Designing a nanobody against a Hoeflea STAS/SEC14 domain protein

How do you grip a surface made mostly of oily side chains? Aromatic rings, leucines and methionines offer plenty to bury but few polar groups to fix a partner's orientation, so a binder has to match their shape and find hydrogen bonds where it can. That is the problem posed by this site on a STAS/SEC14 domain-containing protein from Hoeflea. Every structure and outcome here comes from prediction, and none has been measured.

The target sequence, which may be one domain of the protein: MITVLEGYPDDVLAVSFTGTVTANDYETVLVPETSRRVDQHGSIRLLCQMGPEFEAMAPGAMWSDTKLGLSRWSDFERLAFVSDVVWLRDAIMIFAPVLHYPVRTFANAELAQARAWVLEGK

The starting nanobody: QVQLQESGGGLVQAGGSLRLSCAASGNTSGIFAMGWYRQAPGKEREFVAGILGGLTGSADSVKGRFTISRDNAKNTVYLQMNSLKPEDTAVYYCAALDLEYIKSYWGQGTQVTVSS

Folding the sequences together gives this model.
């Protein structure tokens, strides 16, 4: 499940991932919210919360070069992950270098710091 | 759960070309990103090129010379290395990120040696 978090400017998309995140969650929540904001603002910042209730990404959602939301990854200014998941350090090493903008991780207790960082200069 | 196997390394003269392959086997349905990294003796491991969904990217030091591609039917990622230089000499590692099981995987590495 993907839920949009409130209390952020329109050019900052904050989401919470819980349970199993499916291709449908991507296509019905993340892609439309990203596309609308990028179309209106040019580039946006993303905060993604993957707390203790986040379990997995569903099979098949990750193998598509046709997924519109994935093509938008180059349209972000900043990407913040808020999670206590230990593997995130290795994950950042693998995928963040493909991206040409800052990517940071924050602990669950550091949500306020993550919010401050994605709002920096706004 | 996922095994990564690199191949295609070897000895090549400067200006030459090599194509590295990284075949993923096992339960690959959750693989989100794949990429190539390299480590020369006495240096830190550095990013070379990667695929994230439909996006590709490469390090500035190899931009224009190295191209990453993917064959989804074979669960295989390729690194085409052209115009090789002696400074490209390193062990090349394949890496994958699986978000279904929240795990990262690394291959054993393949040696690339570029002679002058």
């Amino acid at each position: 499940m993907i839920t949009v978090l409130e209390g952020y400017p329109d050019d900052v998309l904050a989401v919470s991932f819980t349970g199993t995140v499916t291709a449908n969650d991507y296509e019905t929540v993340l892609v439309p919210e990203t596309s609308r904001r990028v179309d209106q603002h040019g580039s946006i910042r993303l905060l993604c919360q993957m707390g203790p209730e986040f379990e997995a990404m569903a099979p098949g959602a990750m193998w598509s070069d046709t997924k519109l939301g994935l093509s938008r990854w180059s349209d972000f200014e900043r990407l913040a992950f808020v999670s206590d998941v230990v593997w995130l350090r290795d994950a950042i090493m693998i995928f963040a270098p493909v991206l040409h903008y800052p990517v940071r991780t924050f602990a669950n207790a550091e949500l306020a710091q993550a919010r401050a960082w994605v709002l920096e200069g706004k | 759960q996922v095994q990564l196997q690199e191949s295609g390394g070897g000895l090549v003269q400067a200006g030459g070309s090599l194509r590295l392959s990284c075949a993923a086997s096992g339960n690959t349905s959750g693989i989100f990103a794949m990429g190539w990294y390299r480590q020369a003796p006495g240096k830190e491991r550095e990013f070379v090129a990667g695929i994230l969904g439909g996006l590709t990217g490469s390090a500035d030091s190899v931009k224009g010379r190295f191209t990453i591609s993917r064959d989804n039917a074979k669960n295989t990622v390729y690194l085409q290395m052209n115009s090789l230089k002696p400074e490209d000499t390193a062990v090349y590692y394949c890496a994958a990120l699986d978000l279904e099981y929240i795990k990262s995987y690394w291959g054993q590495g393949t040696q690339v040696t570029v002679s002058s």

Numbering runs sequentially along each chain, without an antibody numbering scheme. At the outset, the binder's CDR1 loop lies against target M62, W63 and W73, and its CDR2 against target W73, F95, V98 and L99. CDR3 reaches from a target loop carrying F54, M57 and P59 to the helical residues W87, A91, I94 and F95, while the binder's framework Y37 and F47 meet the stretch from target M93 to V98. Each step alters the current lead, which at first is this starting design.

1. What happens with L52F and L55V, both in CDR2? The design ranks lower and is set aside. Binder L52 lies among target W73, F95, V98 and L99, and binder L55 rests on W73. The variant has no reliable predicted placement, so its contacts cannot be read. A rigid ring may fit poorly where leucine sits, but the shorter valine could equally be responsible.

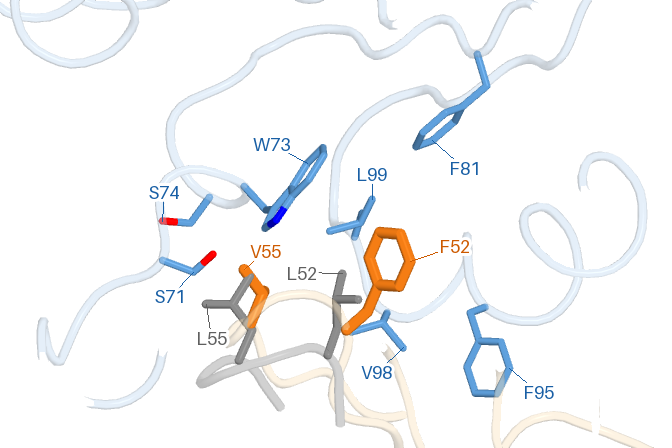
L52F and L55V near target W73, F95, V98 and L99, with old side chains in gray, new ones in orange and target residues in blue. In every panel, a dashed line is a polar contact in that particular model; the text follows the consensus of the predictions, so the two can differ.

2. Does E100M, in CDR3, make a difference? The ranking stays about level, and the lead keeps its glutamate. Either side chain rests on target P59, which suggests that this contact needs a stretch of carbon chain more than a charge. A few contacts lapse elsewhere, including the hydrogen bond from binder Y37 to the backbone of target M93, at no evident net cost.

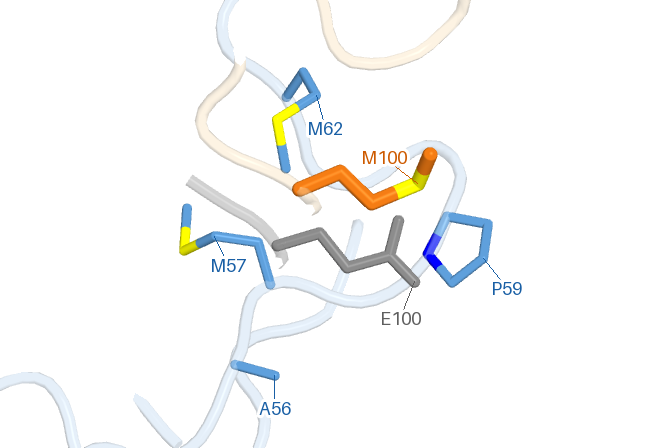
E100M beside target M57, P59 and M62.

3. How does L52P fare in CDR2? The modelled interaction gets weaker, and the change is dropped. Leucine's contacts with target W73, F95, V98 and L99 give way to an uncertain placement. Proline has less reach and restricts the backbone, and either property could disturb this loop.

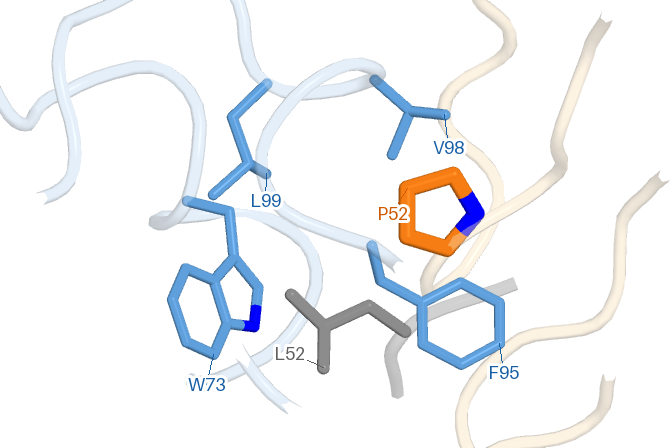
L52P with target W73, F95, V98 and L99.

4. What do L97D and I102L do together in CDR3? The design ranks higher and becomes the current lead. Binder residue 97 gives up target W87 and I94 while keeping A91 and F95, and residue 102 keeps W87 but leaves F54. Elsewhere, binder A33 gains target F95 and binder W106 gains I94, while binder Y37 and A95 each lose a contact. Aspartate is a surprising fit beside oily residues, and the contacts do not explain the gain or assign it to either change.

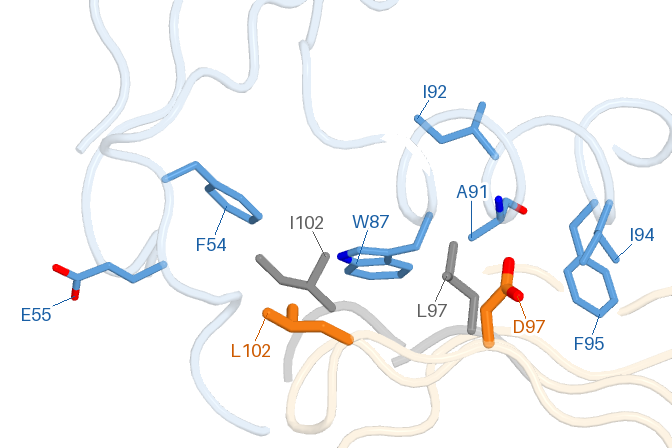
L97D and I102L among target F54, W87, A91, I94 and F95.

5. What about L52S in CDR2 with L102M in CDR3? This pair ranks far lower and is discarded. In the lead, binder L52 covers target V98 and L99, and binder L102 leans on W87. The variant cannot be placed with confidence. Small, polar serine would plausibly leave that oily patch uncovered, though methionine's part is unknown.

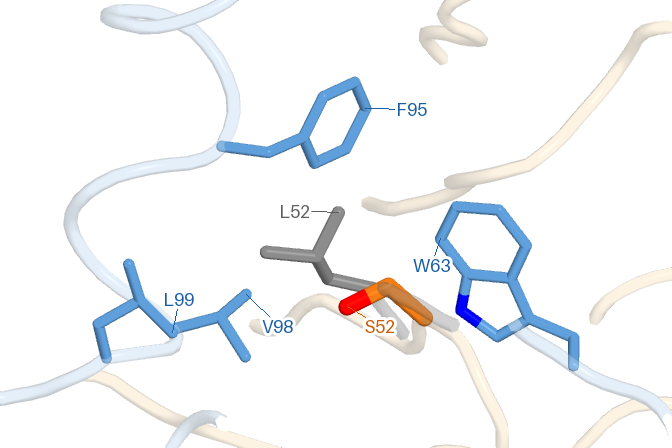
L52S overlaid on the earlier design's pose, near target F95, V98 and L99.

6. Where does K103N, in CDR3, take us? The modelled interaction gets stronger, and the change is carried forward. The lysine only grazes target W87, whereas with asparagine the binder's backbone at 103 forms a hydrogen bond to it. Since the bond comes from the main chain, the new side chain probably helps indirectly, perhaps by letting the loop settle closer.

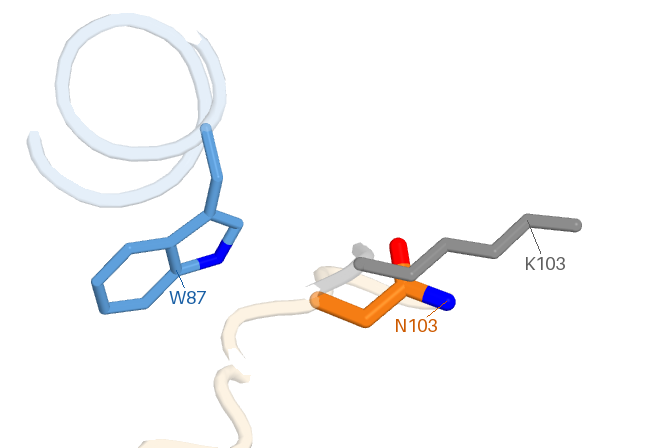
K103N next to target W87.

7. How does CDR2 respond to L52Y and S58N? The ranking falls sharply, so the lead stands. Binder L52 sits on target V98 and L99, while binder S58 only brushes target H100, and the variant has no dependable position. Rings, proline and serine at 52 have all accompanied losses, which suggests that leucine's size and shape suit the spot, although only proline was tried alone.

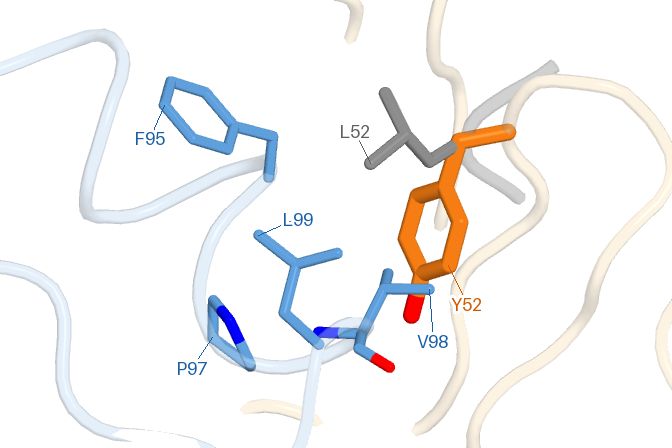
L52Y overlaid on the earlier design's pose, near target F95, P97, V98 and L99.

8. What follows from F32L in CDR1 and A95I in CDR3? The design ranks lower, and neither change is kept. Leucine at binder 32 retains target M62 and F95 but exchanges W87 for L70, while binder 95 touches target I94 either way. The framework contacts also shuffle: binder Y37 moves from target I94 to M93, losing a hydrogen bond, and binder F47 loses V98. Removing a ring from beside the tryptophan may hurt, but so may the extra bulk at 95.

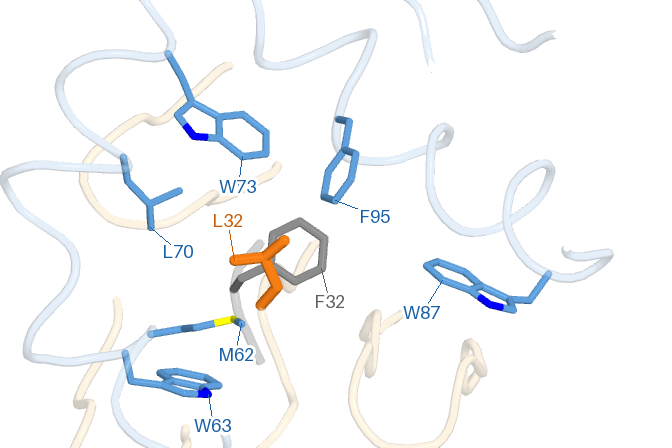
F32L among target M62, L70, W87 and F95.

9. Now take L55F in CDR2 with N103R in CDR3: which way does it go? The modelled interaction weakens, leaving the lead as it is. Phenylalanine keeps the leucine's contact with target S74 and adds V98 and L99. With arginine, however, the backbone hydrogen bond to target W87 disappears, and binder E100 also leaves target P59. Those losses may outweigh the added oily contact.

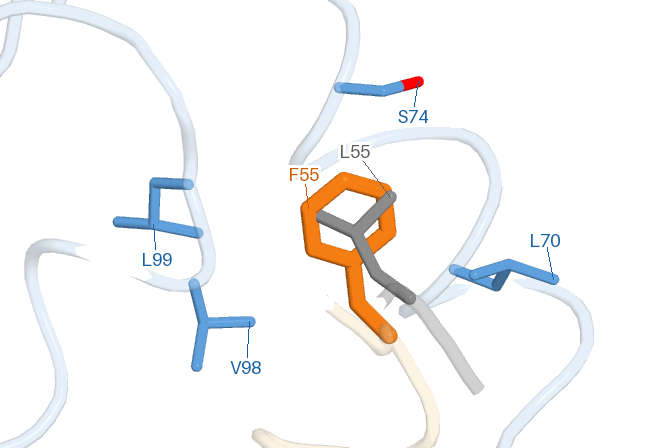
L55F near target S74, V98 and L99.

10. What comes of A33Y in CDR1 and G54V in CDR2? The design ranks much lower and is abandoned. Binder A33 fits against target F95 and binder G54 just reaches target L70, but the variant finds no convincing placement. Both changes enlarge very small residues, so crowding is a reasonable guess, as is the loss of glycine's backbone freedom.

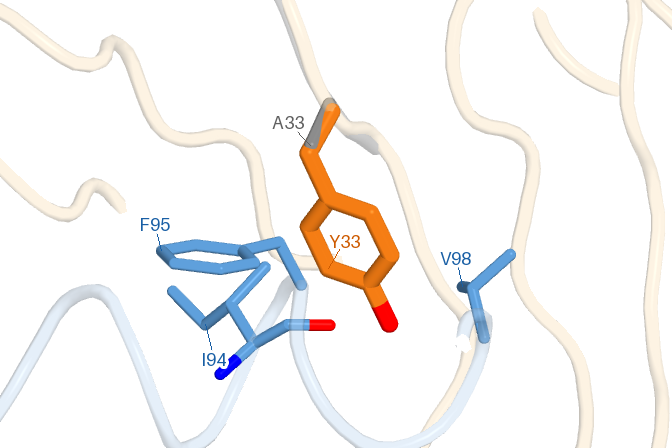
A33Y overlaid on the earlier design's pose, beside target I94, F95 and V98.

11. What is the effect of S29Y in CDR1? The modelled interaction is essentially unchanged, and serine stays. It skims target W63, and tyrosine merely skims both W63 and G60. The position seems to lie at the rim, where a large ring has room but little to bury.

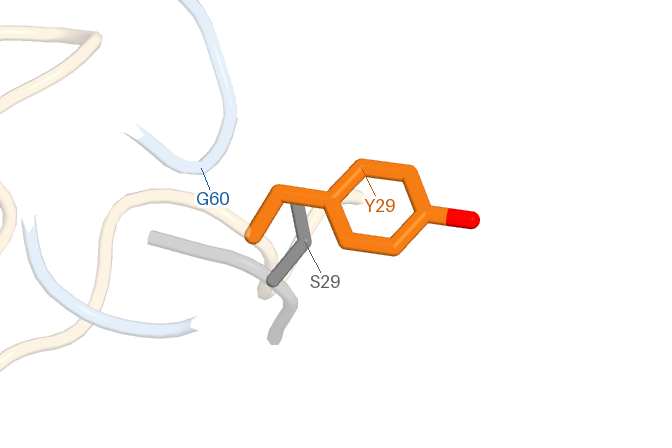
S29Y near target G60.

12. And if CDR3 receives A96D and L102I? The modelled interaction gets much weaker, and both are rejected. Binder A96 lies at the edge of target I94 and binder L102 on W87, while the variant's placement is unresolved. Isoleucine at 102 was tolerated in the starting design, so suspicion falls more on a new charge beside both binder D97 and an oily surface. The pair cannot settle that.

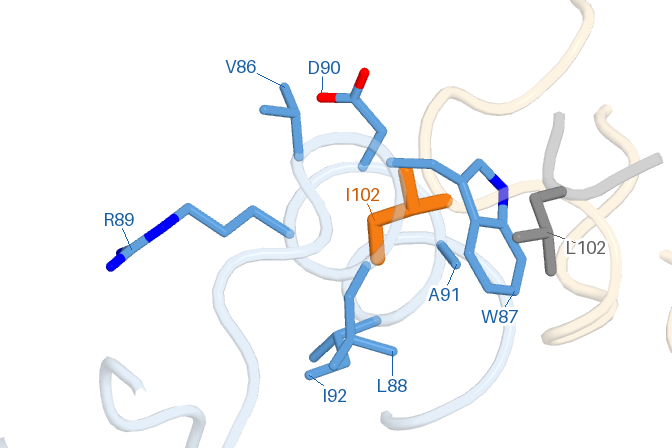
L102I overlaid on the earlier design's pose, near target W87, L88 and A91.

13. What does G57V do in CDR2? It ranks far lower and is not adopted. The glycine is only in glancing contact with target V98 and H100, while valine sits properly against V98. That looks like a good hydrophobic match, so the contacts do not explain the loss. A branched side chain may strain the loop in this particular arrangement.

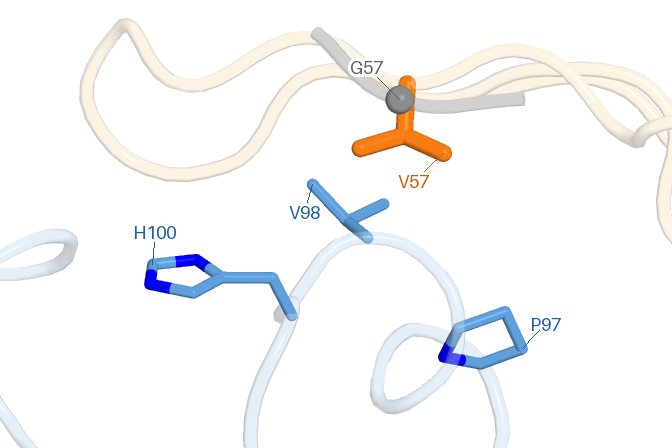
G57V beside target P97, V98 and H100.

14. How do I31R in CDR1 and A95M in CDR3 turn out? The design drops far down the ranking, and the lead holds. In the lead, the backbone of binder I31 hydrogen-bonds to target W63 and binder A95 touches target I94. No trustworthy arrangement emerges for the variant. Both larger residues tried at 95 appear in weaker designs, hinting at limited room, but neither was tested alone.

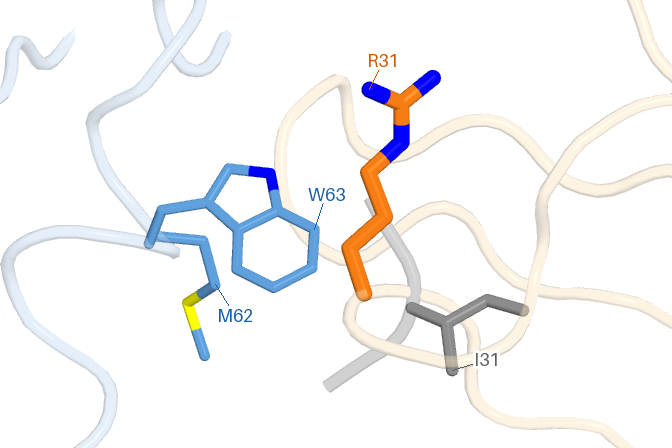
I31R near target M62 and W63.

15. What should we expect from F32I in CDR1 with G50W in CDR2? A much weaker modelled interaction results, and the pair is dropped. Binder F32 spans target M62, W87 and F95, and binder G50 lies just within reach of V98. The variant cannot be docked reliably. As in step 8, the ring at 32 may be missed, though tryptophan in place of glycine could be disruptive by itself.

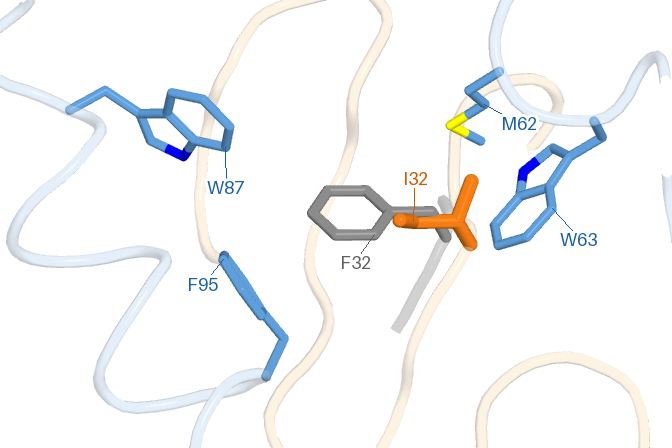
F32I overlaid on the earlier design's pose, among target M62, W63, W87 and F95.

16. What happens when G57V in CDR2 comes with S104K in CDR3? The design ranks higher and takes over as the current lead. The binder shifts on the target, bringing valine onto target I94 and F95. At binder 104, serine's hydrogen bond to target W87 is replaced by lysine lying against it, a contact suited to lysine's long carbon chain. Binder F32 gains target L88, binder D97 gains W87, and binder F47 trades P97 for I94, which binder Y37 releases. Only S104K separates this from step 13, so lysine apparently permits an arrangement in which valine fits. Whether it helps alone is untested.

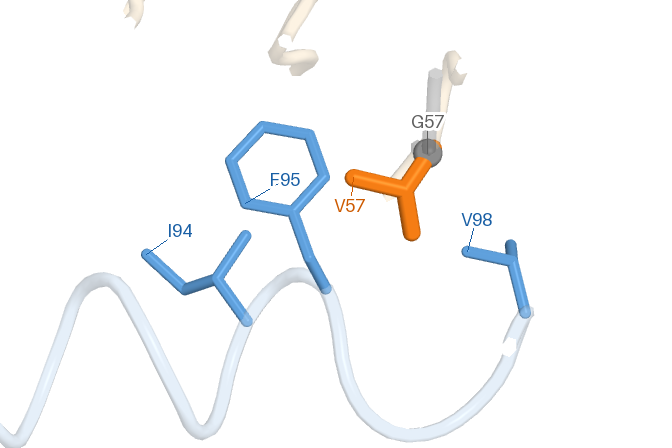
G57V with target I94, F95 and V98, the old binder overlaid on the new pose.

17. What of D97S and N103K in CDR3? The design ranks lower, so aspartate and asparagine remain. Binder 97 contacts target W87 before and after, and binder 103, whose hydrogen bond is already absent in the shifted lead, only grazes it. These contacts offer no explanation. Lysine also ranked below asparagine in step 6, so an effect on loop shape is possible.

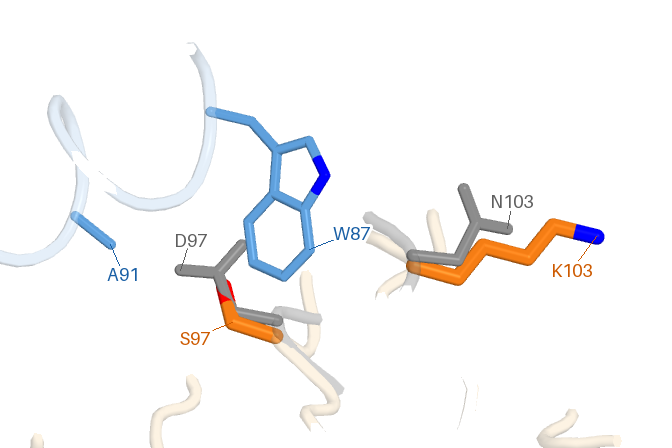
D97S and N103K near target W87 and A91.

18. Where do S29G in CDR1 and L55N in CDR2 lead? The modelled interaction strengthens, and both changes enter the lead. Serine barely reaches target M62, whereas glycine makes a backbone hydrogen bond to target W63, perhaps through its greater flexibility. Asparagine keeps the leucine's contact with target V98, so binder 55 apparently need not be oily. Binder F32 and L99 both let go of target M62. The new bond is an appealing explanation, but the changes are not separated.

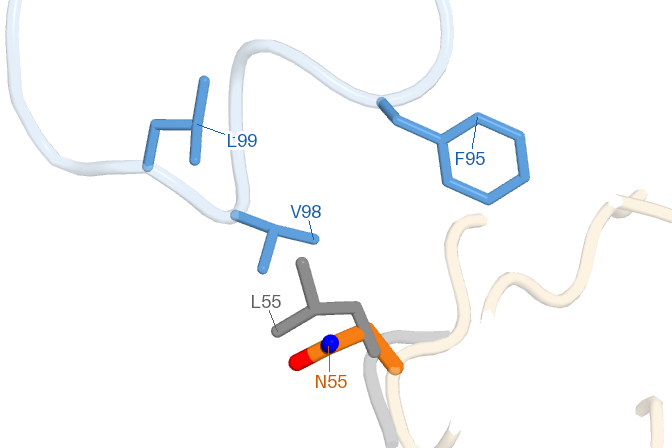
L55N near target F95, V98 and L99.

19. How does CDR3 take D98T and L99W? The design ranks far lower, and neither is retained. Binder 98 stays at the fringe of target W87. Binder L99 nestles against target M57 and L88 and shares a main-chain hydrogen bond with M57. Tryptophan keeps the M57 contact and reaches W63, but loses both that bond and L88. Binder F32 also loses L88, and a new backbone bond from binder L102 to W87 does not compensate. The large ring probably unseats the loop, though the lost charge at 98 may contribute.

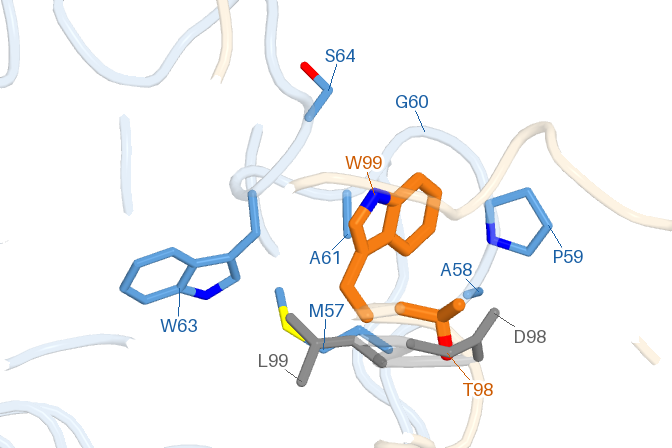
L99W and D98T near target M57, P59 and W63.

The best design overall is the lead from step 18, carrying S29G, L55N, G57V, L97D, I102L, K103N and S104K. It ranks far higher than the start, and its interface is predicted with confidence.

Its sequence: QVQLQESGGGLVQAGGSLRLSCAASGNTGGIFAMGWYRQAPGKEREFVAGILGGNTVSADSVKGRFTISRDNAKNTVYLQMNSLKPEDTAVYYCAADDLEYLNKYWGQGTQVTVSS

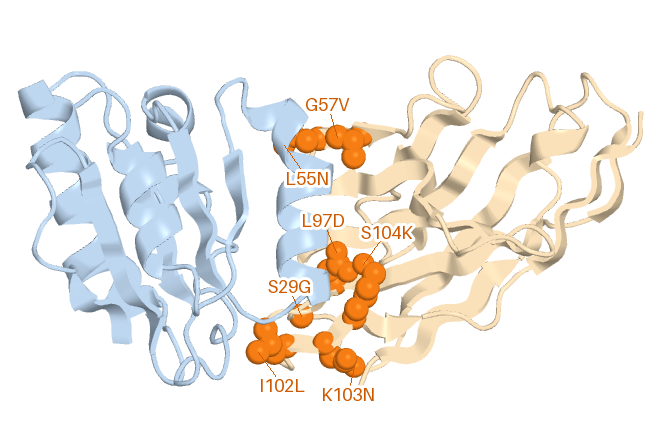
The whole final complex, with the target in pale blue, the binder in pale orange and side chains that differ from the start as orange spheres.

So what does this target want? The predictions favor closely fitted hydrophobic cover for its helical face: an aromatic binder F32 on target W87 and L88, a small A33 and a leucine at 52 on target F95, and framework F47 on target I94. Binder V57 covers I94 and F95 too, but is favored only with K104, which lies against target W87 along with binder D97.

Along the target's loops, the predictions favor main-chain hydrogen bonds, from binder G29 and I31 to target W63 and from binder L99 to target M57. Leucines at binder 99 and 102 fit against target M57 and L88, and F54 and V85, respectively. Binder 100 can meet target P59 with glutamate or methionine, and asparagine serves at binder 55 and 103.

The predictions argue against replacing binder L52 or F32, putting a large ring at 99, and enlarging the small residues at 33, 50, 54, 95 and 96, although most of these warnings rest on paired changes. Extra oily contact does not by itself strengthen the modelled interaction, which seems to depend on how the whole binder sits.